# Side-chain recognition between a minibinder and a cupin domain

The target is a cupin type-2 domain-containing protein from Candidatus Rokubacteria bacterium.

Target sequence: MEERAMDELKVVRLDETEIVKFGPDAVYQLILGDDEGTTPIRTGIQTSQPGYVAPVHSHPYMEVLHILDGVAEAWLDGQEDRKVTLRKSDTIAIPPELPHSFRVVGDEVLRLLGTHASPKRIVNYKDGVKSDARGYRVLEP

Starting binder sequence: SRELRRRIEALYRRVVEAIEEVETLEEWLALARVFVGARRLLELVRAGEGDEEEIERAYRELSAALEEYLREKRAR

Predicted structure:
């Protein structure tokens, strides 16, 4: 079904994107998507310092993480003994509704490209973490 | 020493505050090594581990790096 054809290439320059802080040790830059939900998917880059651990969370849609630089460990909640190690060029797909987390491994900054199979950012946190109206983590003082 | 611990705690707090004022990825990356270093020093002093002279030297290096970053940002 073809509805509105894209009339031109869409270009996003990373150095012109907003920096959203996920705390002192991680930042996020949306590169595809908007607050109005006009795109079928959302993509962005998270840059995380050594020692960063993502809050346990899930999405009502599939999330795909691709490692651009650094090393991560990822796991499903309750299966930490079955964690996987992800290095540059590795990809993991996380099915809908599965709570999960990841951490930065080693001494290098982790950079990953995240894709949400959704026009809106929706994050369901396990433990007390809240989302703002745009679906970004609210930072505690 | 307790004075060294207090200085490292202050450094860590200052770096976190500087990160809150970051506006670009370039700024954030420039602070990255200072943040990681300050957190490591804080962990060492809270645990009572490590050689105090080496910790103090690292503290001075990290503090100087933070001041340089702040000068460059203000001069922007």

Every structure and binding outcome described here is computed, and none has been measured.

## 1. Ala32Ser

Ala32, in the binder's second helix, only grazes the target's Gln49. The predicted affinity conferred by Ala32Ser exceeds that of the starting design. Serine rests against Gln49 and hydrogen-bonds to it, probably helping because its hydroxyl supplies a polar partner with little added bulk. This variant becomes the template, the best design so far and the basis for further edits.

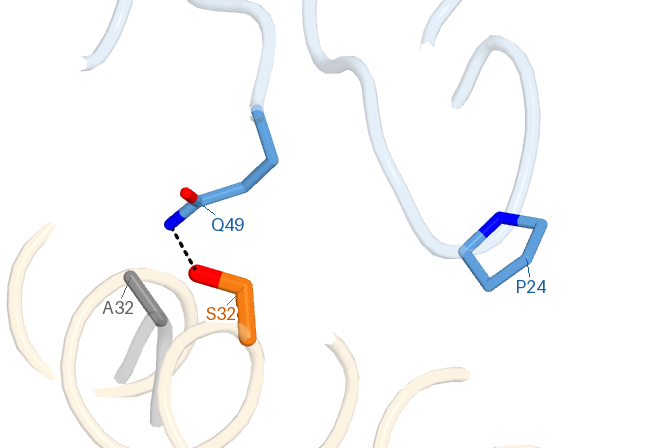
Ala32Ser beside target Pro24 and Gln49, with the old side chain in gray, the new one in orange and target residues in blue. In every panel, a dashed line is a polar contact in that particular model; the text goes by what most predictions agree on, which may be fewer bonds.

## 2. Trp28Arg

Trp28, also in the second helix, lies across target residues Asp25 to Val27 and Thr47 to Gln49. When Trp28Arg is put into the binder, predicted affinity falls sharply. No reliable binding arrangement emerges. A flexible, charged chain is probably a poor substitute for a broad ring spanning two segments of the target.

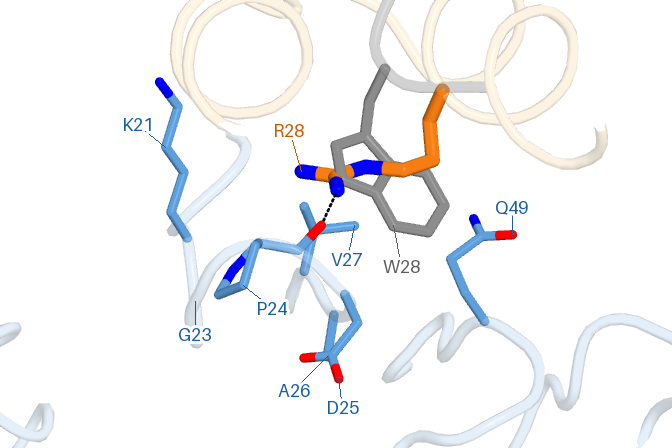
Trp28Arg with target Pro24, Asp25, Ala26, Val27 and Gln49.

## 3. Trp28Met

The same tryptophan, which covers the target's strand residues Ala26, Val27 and Thr47, now becomes methionine. The Trp28Met variant's affinity is estimated to be far lower than the template's. Its placement on the target is uncertain. Since methionine is nonpolar, hydrophobicity alone seems insufficient here, and a flat, rigid shape may be needed.

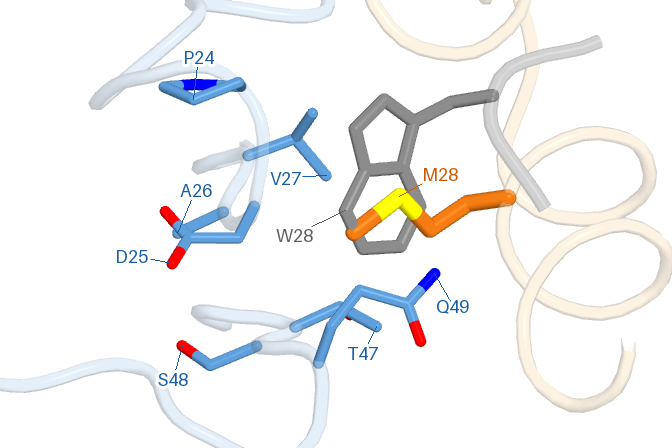
Trp28Met with target Asp25 to Val27 and Thr47 to Gln49.

## 4. Ile19Leu

Ile19, in the binder's first helix, leans against Pro24 in a target loop. With Ile19Leu introduced, modelled affinity holds about steady. Leucine keeps that contact, and a backbone hydrogen bond to the target's Lys21 appears. These equally sized aliphatic side chains seem to cover the proline comparably well. The template retains isoleucine.

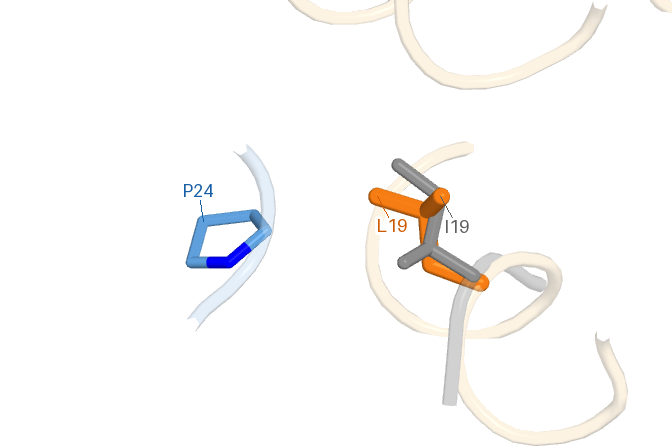
Ile19Leu next to target Pro24.

## 5. Arg39His

Arg39, in the binder's second helix, forms a salt bridge with the target's Asp25 and a hydrogen bond to the backbone of its Pro50. The computed affinity conferred by Arg39His trails that of the template. Histidine makes no lasting target contact, and binder Val22 loses its backbone hydrogen bond to target Lys21. Shorter and mostly uncharged, histidine probably cannot connect the two target loops as arginine does.

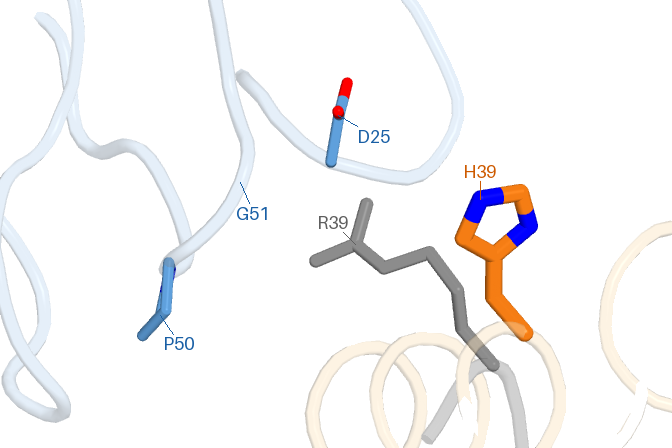
Arg39His near target Asp25, Pro50 and Gly51.

## 6. Val36Met

Val36, a helical turn beyond the binder's Ser32, touches the target's Gln49. Putting Val36Met into the binder lowers its predicted affinity. Methionine reaches both Gln49 and the neighboring Pro50, so the contacts do not explain the decline. The cost of ordering a flexible chain is one possibility.

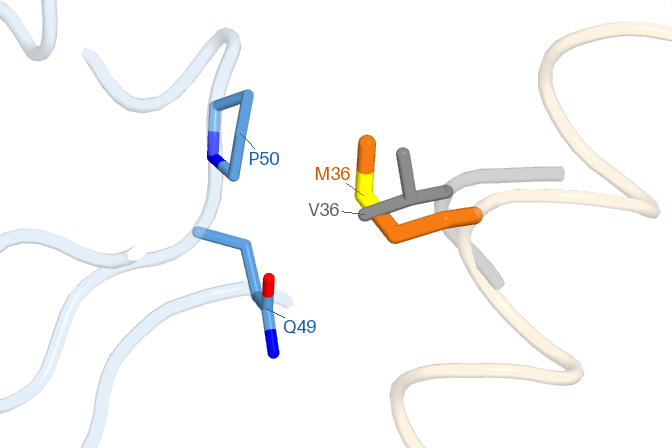
Val36Met against target Gln49 and Pro50.

## 7. Glu20Arg/Trp28Tyr

Glu20, at the end of the binder's first helix, brushes the target's Lys21, while binder Trp28 spans the patch around the target's Val27 and Thr47. The Glu20Arg/Trp28Tyr variant's affinity is estimated to be far higher than the template's, and both edits are carried forward.

Arg20 makes a backbone hydrogen bond with Lys21. Tyr28 lies against target Ala26, Val27, Thr47 and Gln49, and hydrogen-bonds to Gln49 and the backbone of Pro24 and Ala26. Elsewhere, binder Val16, Phe35 and Val36 gain contacts with Pro24, Gln49 and Pro50, respectively. Binder Ser32 keeps only its hydrogen bond, and Arg39 loses its salt bridge. An aromatic ring that also satisfies polar groups plausibly suits this patch, but neither edit is tested alone, so the credit cannot be divided.

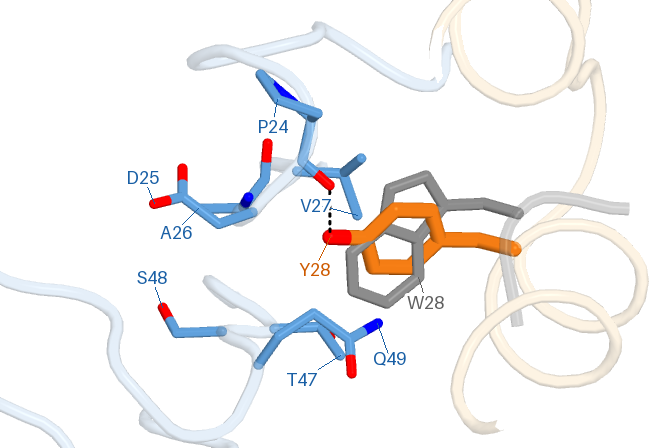
Trp28Tyr with target Pro24 to Val27 and Thr47 to Gln49.

## 8. Tyr12Arg/Ser32Arg

Tyr12, in the binder's first helix, has no persistent target contact, whereas Ser32 hydrogen-bonds to the target's Gln49. With Tyr12Arg/Ser32Arg introduced, expected affinity drops steeply. The prediction finds no dependable complex. Arginine may crowd a site that accommodates alanine and serine, although losing Tyr12 could also disturb the binder itself.

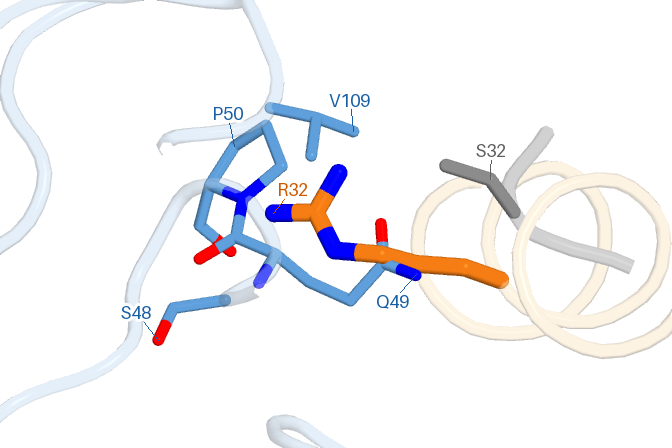
Ser32Arg near target Ser48, Gln49, Pro50 and Val109, with the variant laid onto the earlier design's pose.

## 9. Arg39Phe

In the current template, Arg39 donates a hydrogen bond to the backbone of the target's Pro50. The predicted affinity conferred by Arg39Phe trails the template's by a wide margin. The binder cannot be positioned with confidence. Phenylalanine has neither a side-chain donor nor a charge, and together with the histidine result this suggests that the site favors a long, positive residue.

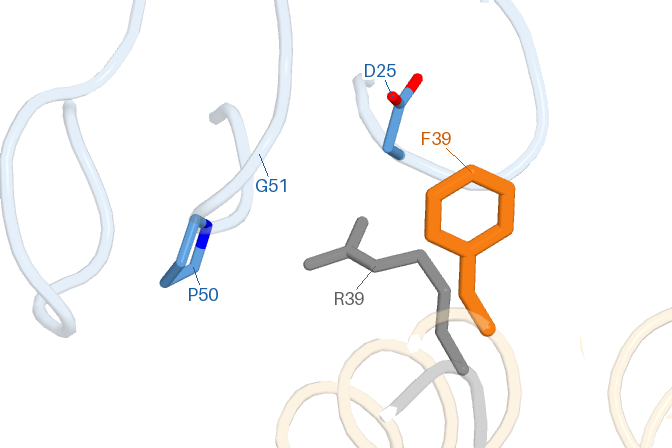
Arg39Phe near target Asp25, Pro50 and Gly51.

## 10. Tyr28Gln

The binder's Tyr28 combines ring contacts with hydrogen bonds to target Pro24, Ala26 and Gln49. When Tyr28Gln is put into the binder, computed affinity falls greatly. No convincing bound structure results. Glutamine can form hydrogen bonds but, like arginine and methionine, lacks the aromatic face that this position appears to need.

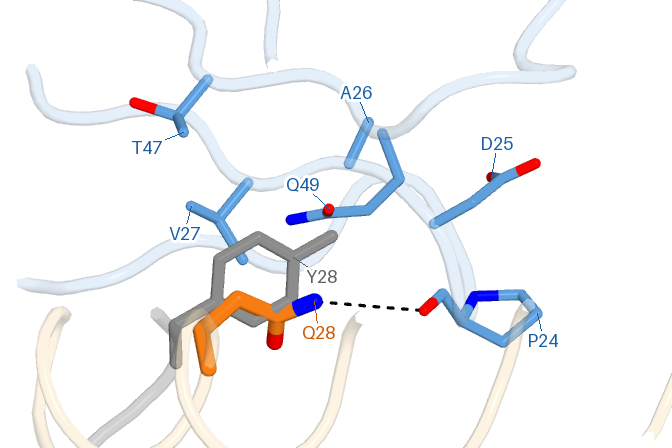
Tyr28Gln with target Pro24 to Val27, Thr47 and Gln49.

## 11. Leu25Arg

Leu25, near the start of the binder's second helix, sits against Thr47 on a target strand. The Leu25Arg variant's affinity is estimated to be much lower than the template's. Binder Tyr28 gains a hydrogen bond to the backbone of target Asp25, but the new arginine lies close to the target's Arg111. Repulsion between like charges probably compounds the loss of a well-fitted nonpolar contact.

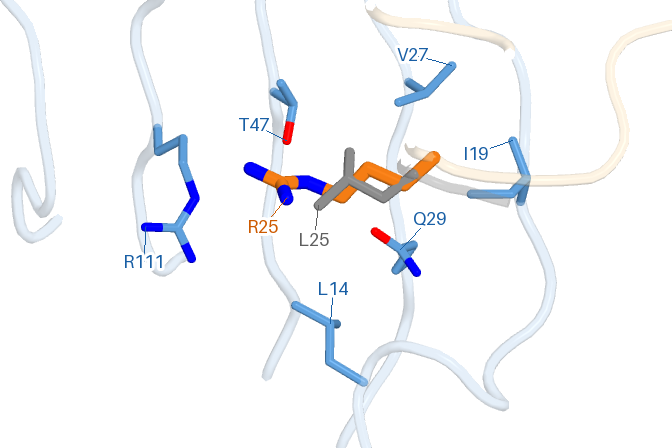
Leu25Arg among target Ile19, Val27, Gln29, Thr47 and Arg111.

## 12. Leu25Tyr

The leucine touching the target's Thr47 is next exchanged for an aromatic residue. With Leu25Tyr introduced, predicted affinity declines sharply. The binding geometry is left unresolved. Tyrosine is neutral, so charge cannot be the only constraint here, and its larger, rigid ring may not fit.

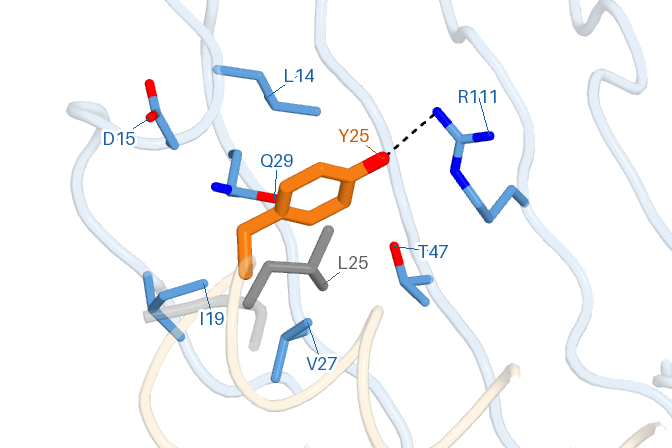
Leu25Tyr among target Ile19, Val27, Gln29, Thr47 and Arg111.

## 13. Ile19Tyr/Tyr28Ile

The binder's Ile19 covers the target's Pro24, and its Tyr28 lies over the strand patch around Val27. The modelled affinity conferred by Ile19Tyr/Tyr28Ile falls far short of the template's. No trustworthy arrangement of the pair is found. Losing the ring at position 28 could suffice, judging by earlier variants, so the effect of tyrosine at position 19 remains unknown.

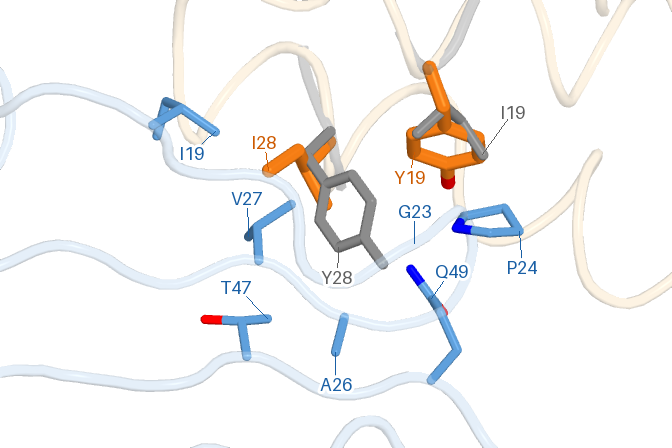
Tyr28Ile and Ile19Tyr near target Pro24, Ala26, Val27, Thr47 and Gln49, with the variant laid onto the earlier design's pose.

## 14. Arg20Lys

The binder's Arg20 meets the target's Lys21 through a backbone hydrogen bond. When Arg20Lys is put in, predicted affinity is essentially unchanged. Lysine preserves both the bond and the positive charge, suggesting that arginine's particular head group matters little here. The template keeps Arg20.

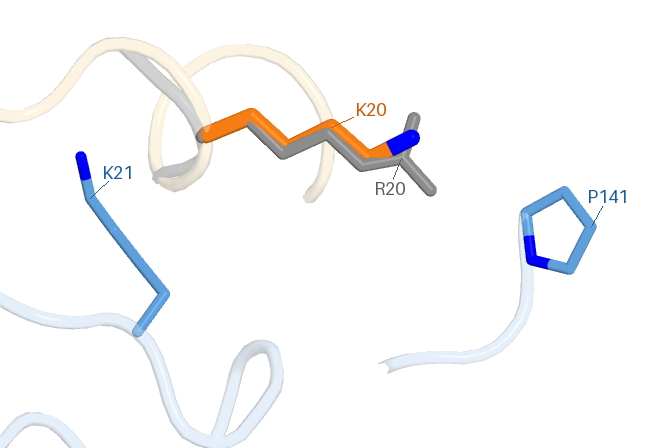
Arg20Lys near target Lys21 and Pro141.

## 15. Tyr12Ile/Phe35Val

Binder Tyr12 makes no regular contact with the target, while Phe35, in the second helix, rests against target Pro24, Asp25 and Gln49. The Tyr12Ile/Phe35Val variant's affinity is estimated to be far below the template's. Where it would sit is unclear. Valine is probably too short to replace the ring, though the edit at position 12 may contribute.

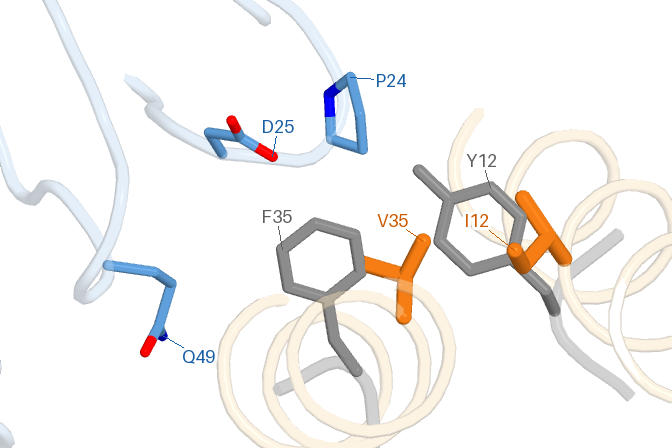
Phe35Val and Tyr12Ile, with target Pro24, Asp25 and Gln49.

## 16. Leu25Ala

Here the binder's Leu25, the partner of target Thr47, is trimmed to a methyl group. With Leu25Ala introduced, computed affinity drops heavily. Alanine loses Thr47 and only skims the target's Ile19 and Gln29. Taken with arginine and tyrosine, this points to a site that needs filling by a nonpolar side chain of intermediate size.

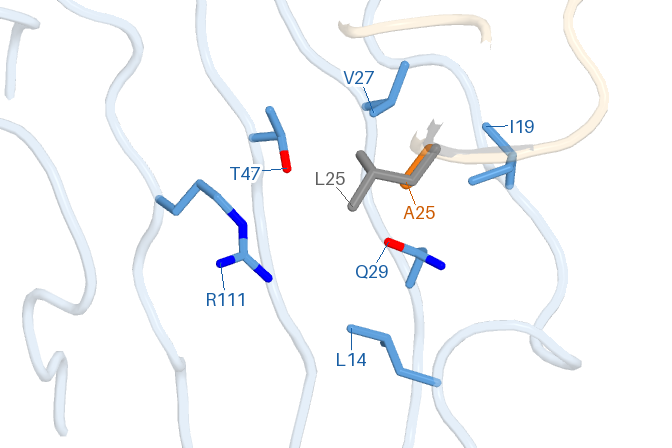
Leu25Ala among target Ile19, Val27, Gln29, Thr47 and Arg111.

## 17. Phe35Tyr

The ring of binder Phe35 contacts Pro24, Asp25 and Gln49 in two target loops. The predicted affinity conferred by Phe35Tyr exceeds that of the template. Tyrosine retains those contacts and adds a hydrogen bond to Asp25. Binder Tyr28 also gains a bond to that aspartate's backbone, and Arg39 recovers its salt bridge. The added hydroxyl probably helps organize a polar network around Asp25 without sacrificing the ring. This variant becomes the template.

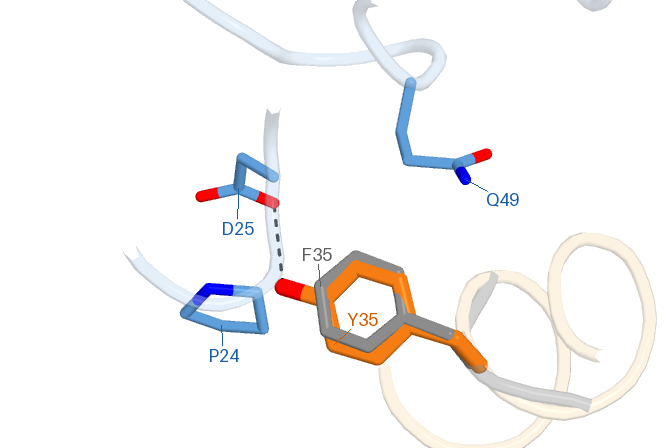
Phe35Tyr against target Pro24, Asp25 and Gln49.

## 18. Val36His/Arg40His

Binder Val36 now touches the target's Gln49 and Pro50, while Arg40, a turn farther along, has no stable target partner. Putting Val36His/Arg40His into the binder greatly reduces its expected affinity. His36 keeps Pro50 but loses Gln49, and His40 also finds no partner. As with methionine, a larger residue may suit position 36 poorly, but the two edits cannot be separated.

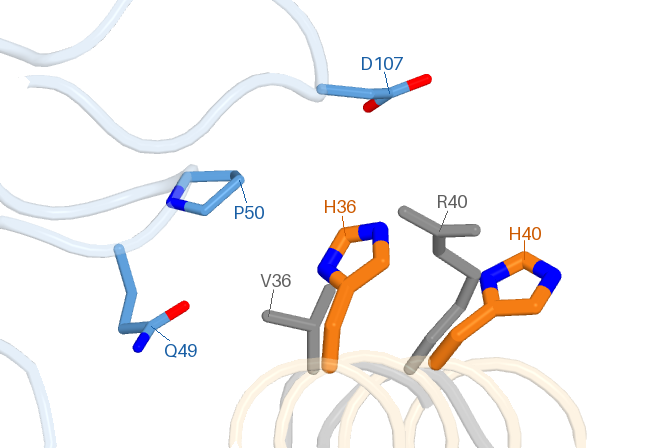
Val36His and Arg40His near target Gln49, Pro50 and Asp107.

## What the target asks of a binder

The best design is variant 17, which carries Glu20Arg/Trp28Tyr/Ala32Ser/Phe35Tyr. Its interface is modelled with confidence, and its predicted affinity is far above that of the starting design.

Final binder sequence: SRELRRRIEALYRRVVEAIREVETLEEYLALSRVYVGARRLLELVRAGEGDEEEIERAYRELSAALEEYLREKRAR

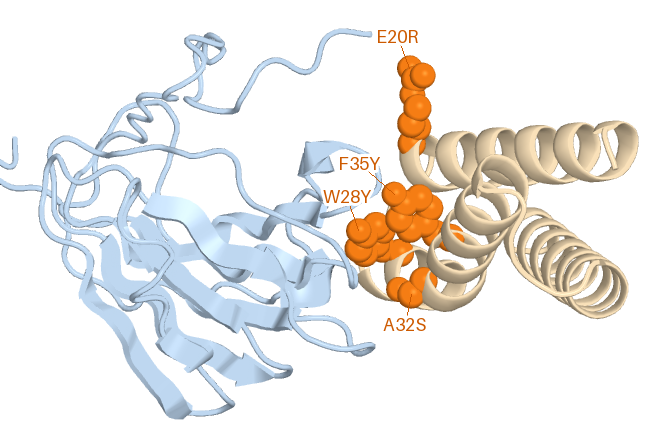
The final complex, with the target in pale blue, the binder in pale orange and side chains that differ from the start as orange spheres.

The predictions favor an interface carried mainly by the binder's second helix. Position 28 needs an aromatic ring over the target's Ala26, Val27 and Thr47, with tyrosine also bonding to the nearby backbone. Position 25 prefers leucine against Thr47. Small polar groups in the right places help: serine at 32 for the target's Gln49, and tyrosine at 35 for its Asp25. Arginine at 39 links Asp25 to the Pro50 backbone, and compact valine at 36 covers Gln49 and Pro50.

The first helix appears more tolerant of conservative changes. Isoleucine or leucine at 19 can cover the target's Pro24, and arginine or lysine serves at 20, where the bond to target Lys21 involves the backbone.

The models argue against non-aromatic residues at 28, a much smaller or larger residue at 25, positive charge near the target's Arg111, and replacing the binder's Arg39 with a neutral ring. Added bulk at 32 or 36 and loss of the ring at 35 also look unfavorable, though much of that evidence comes from paired edits.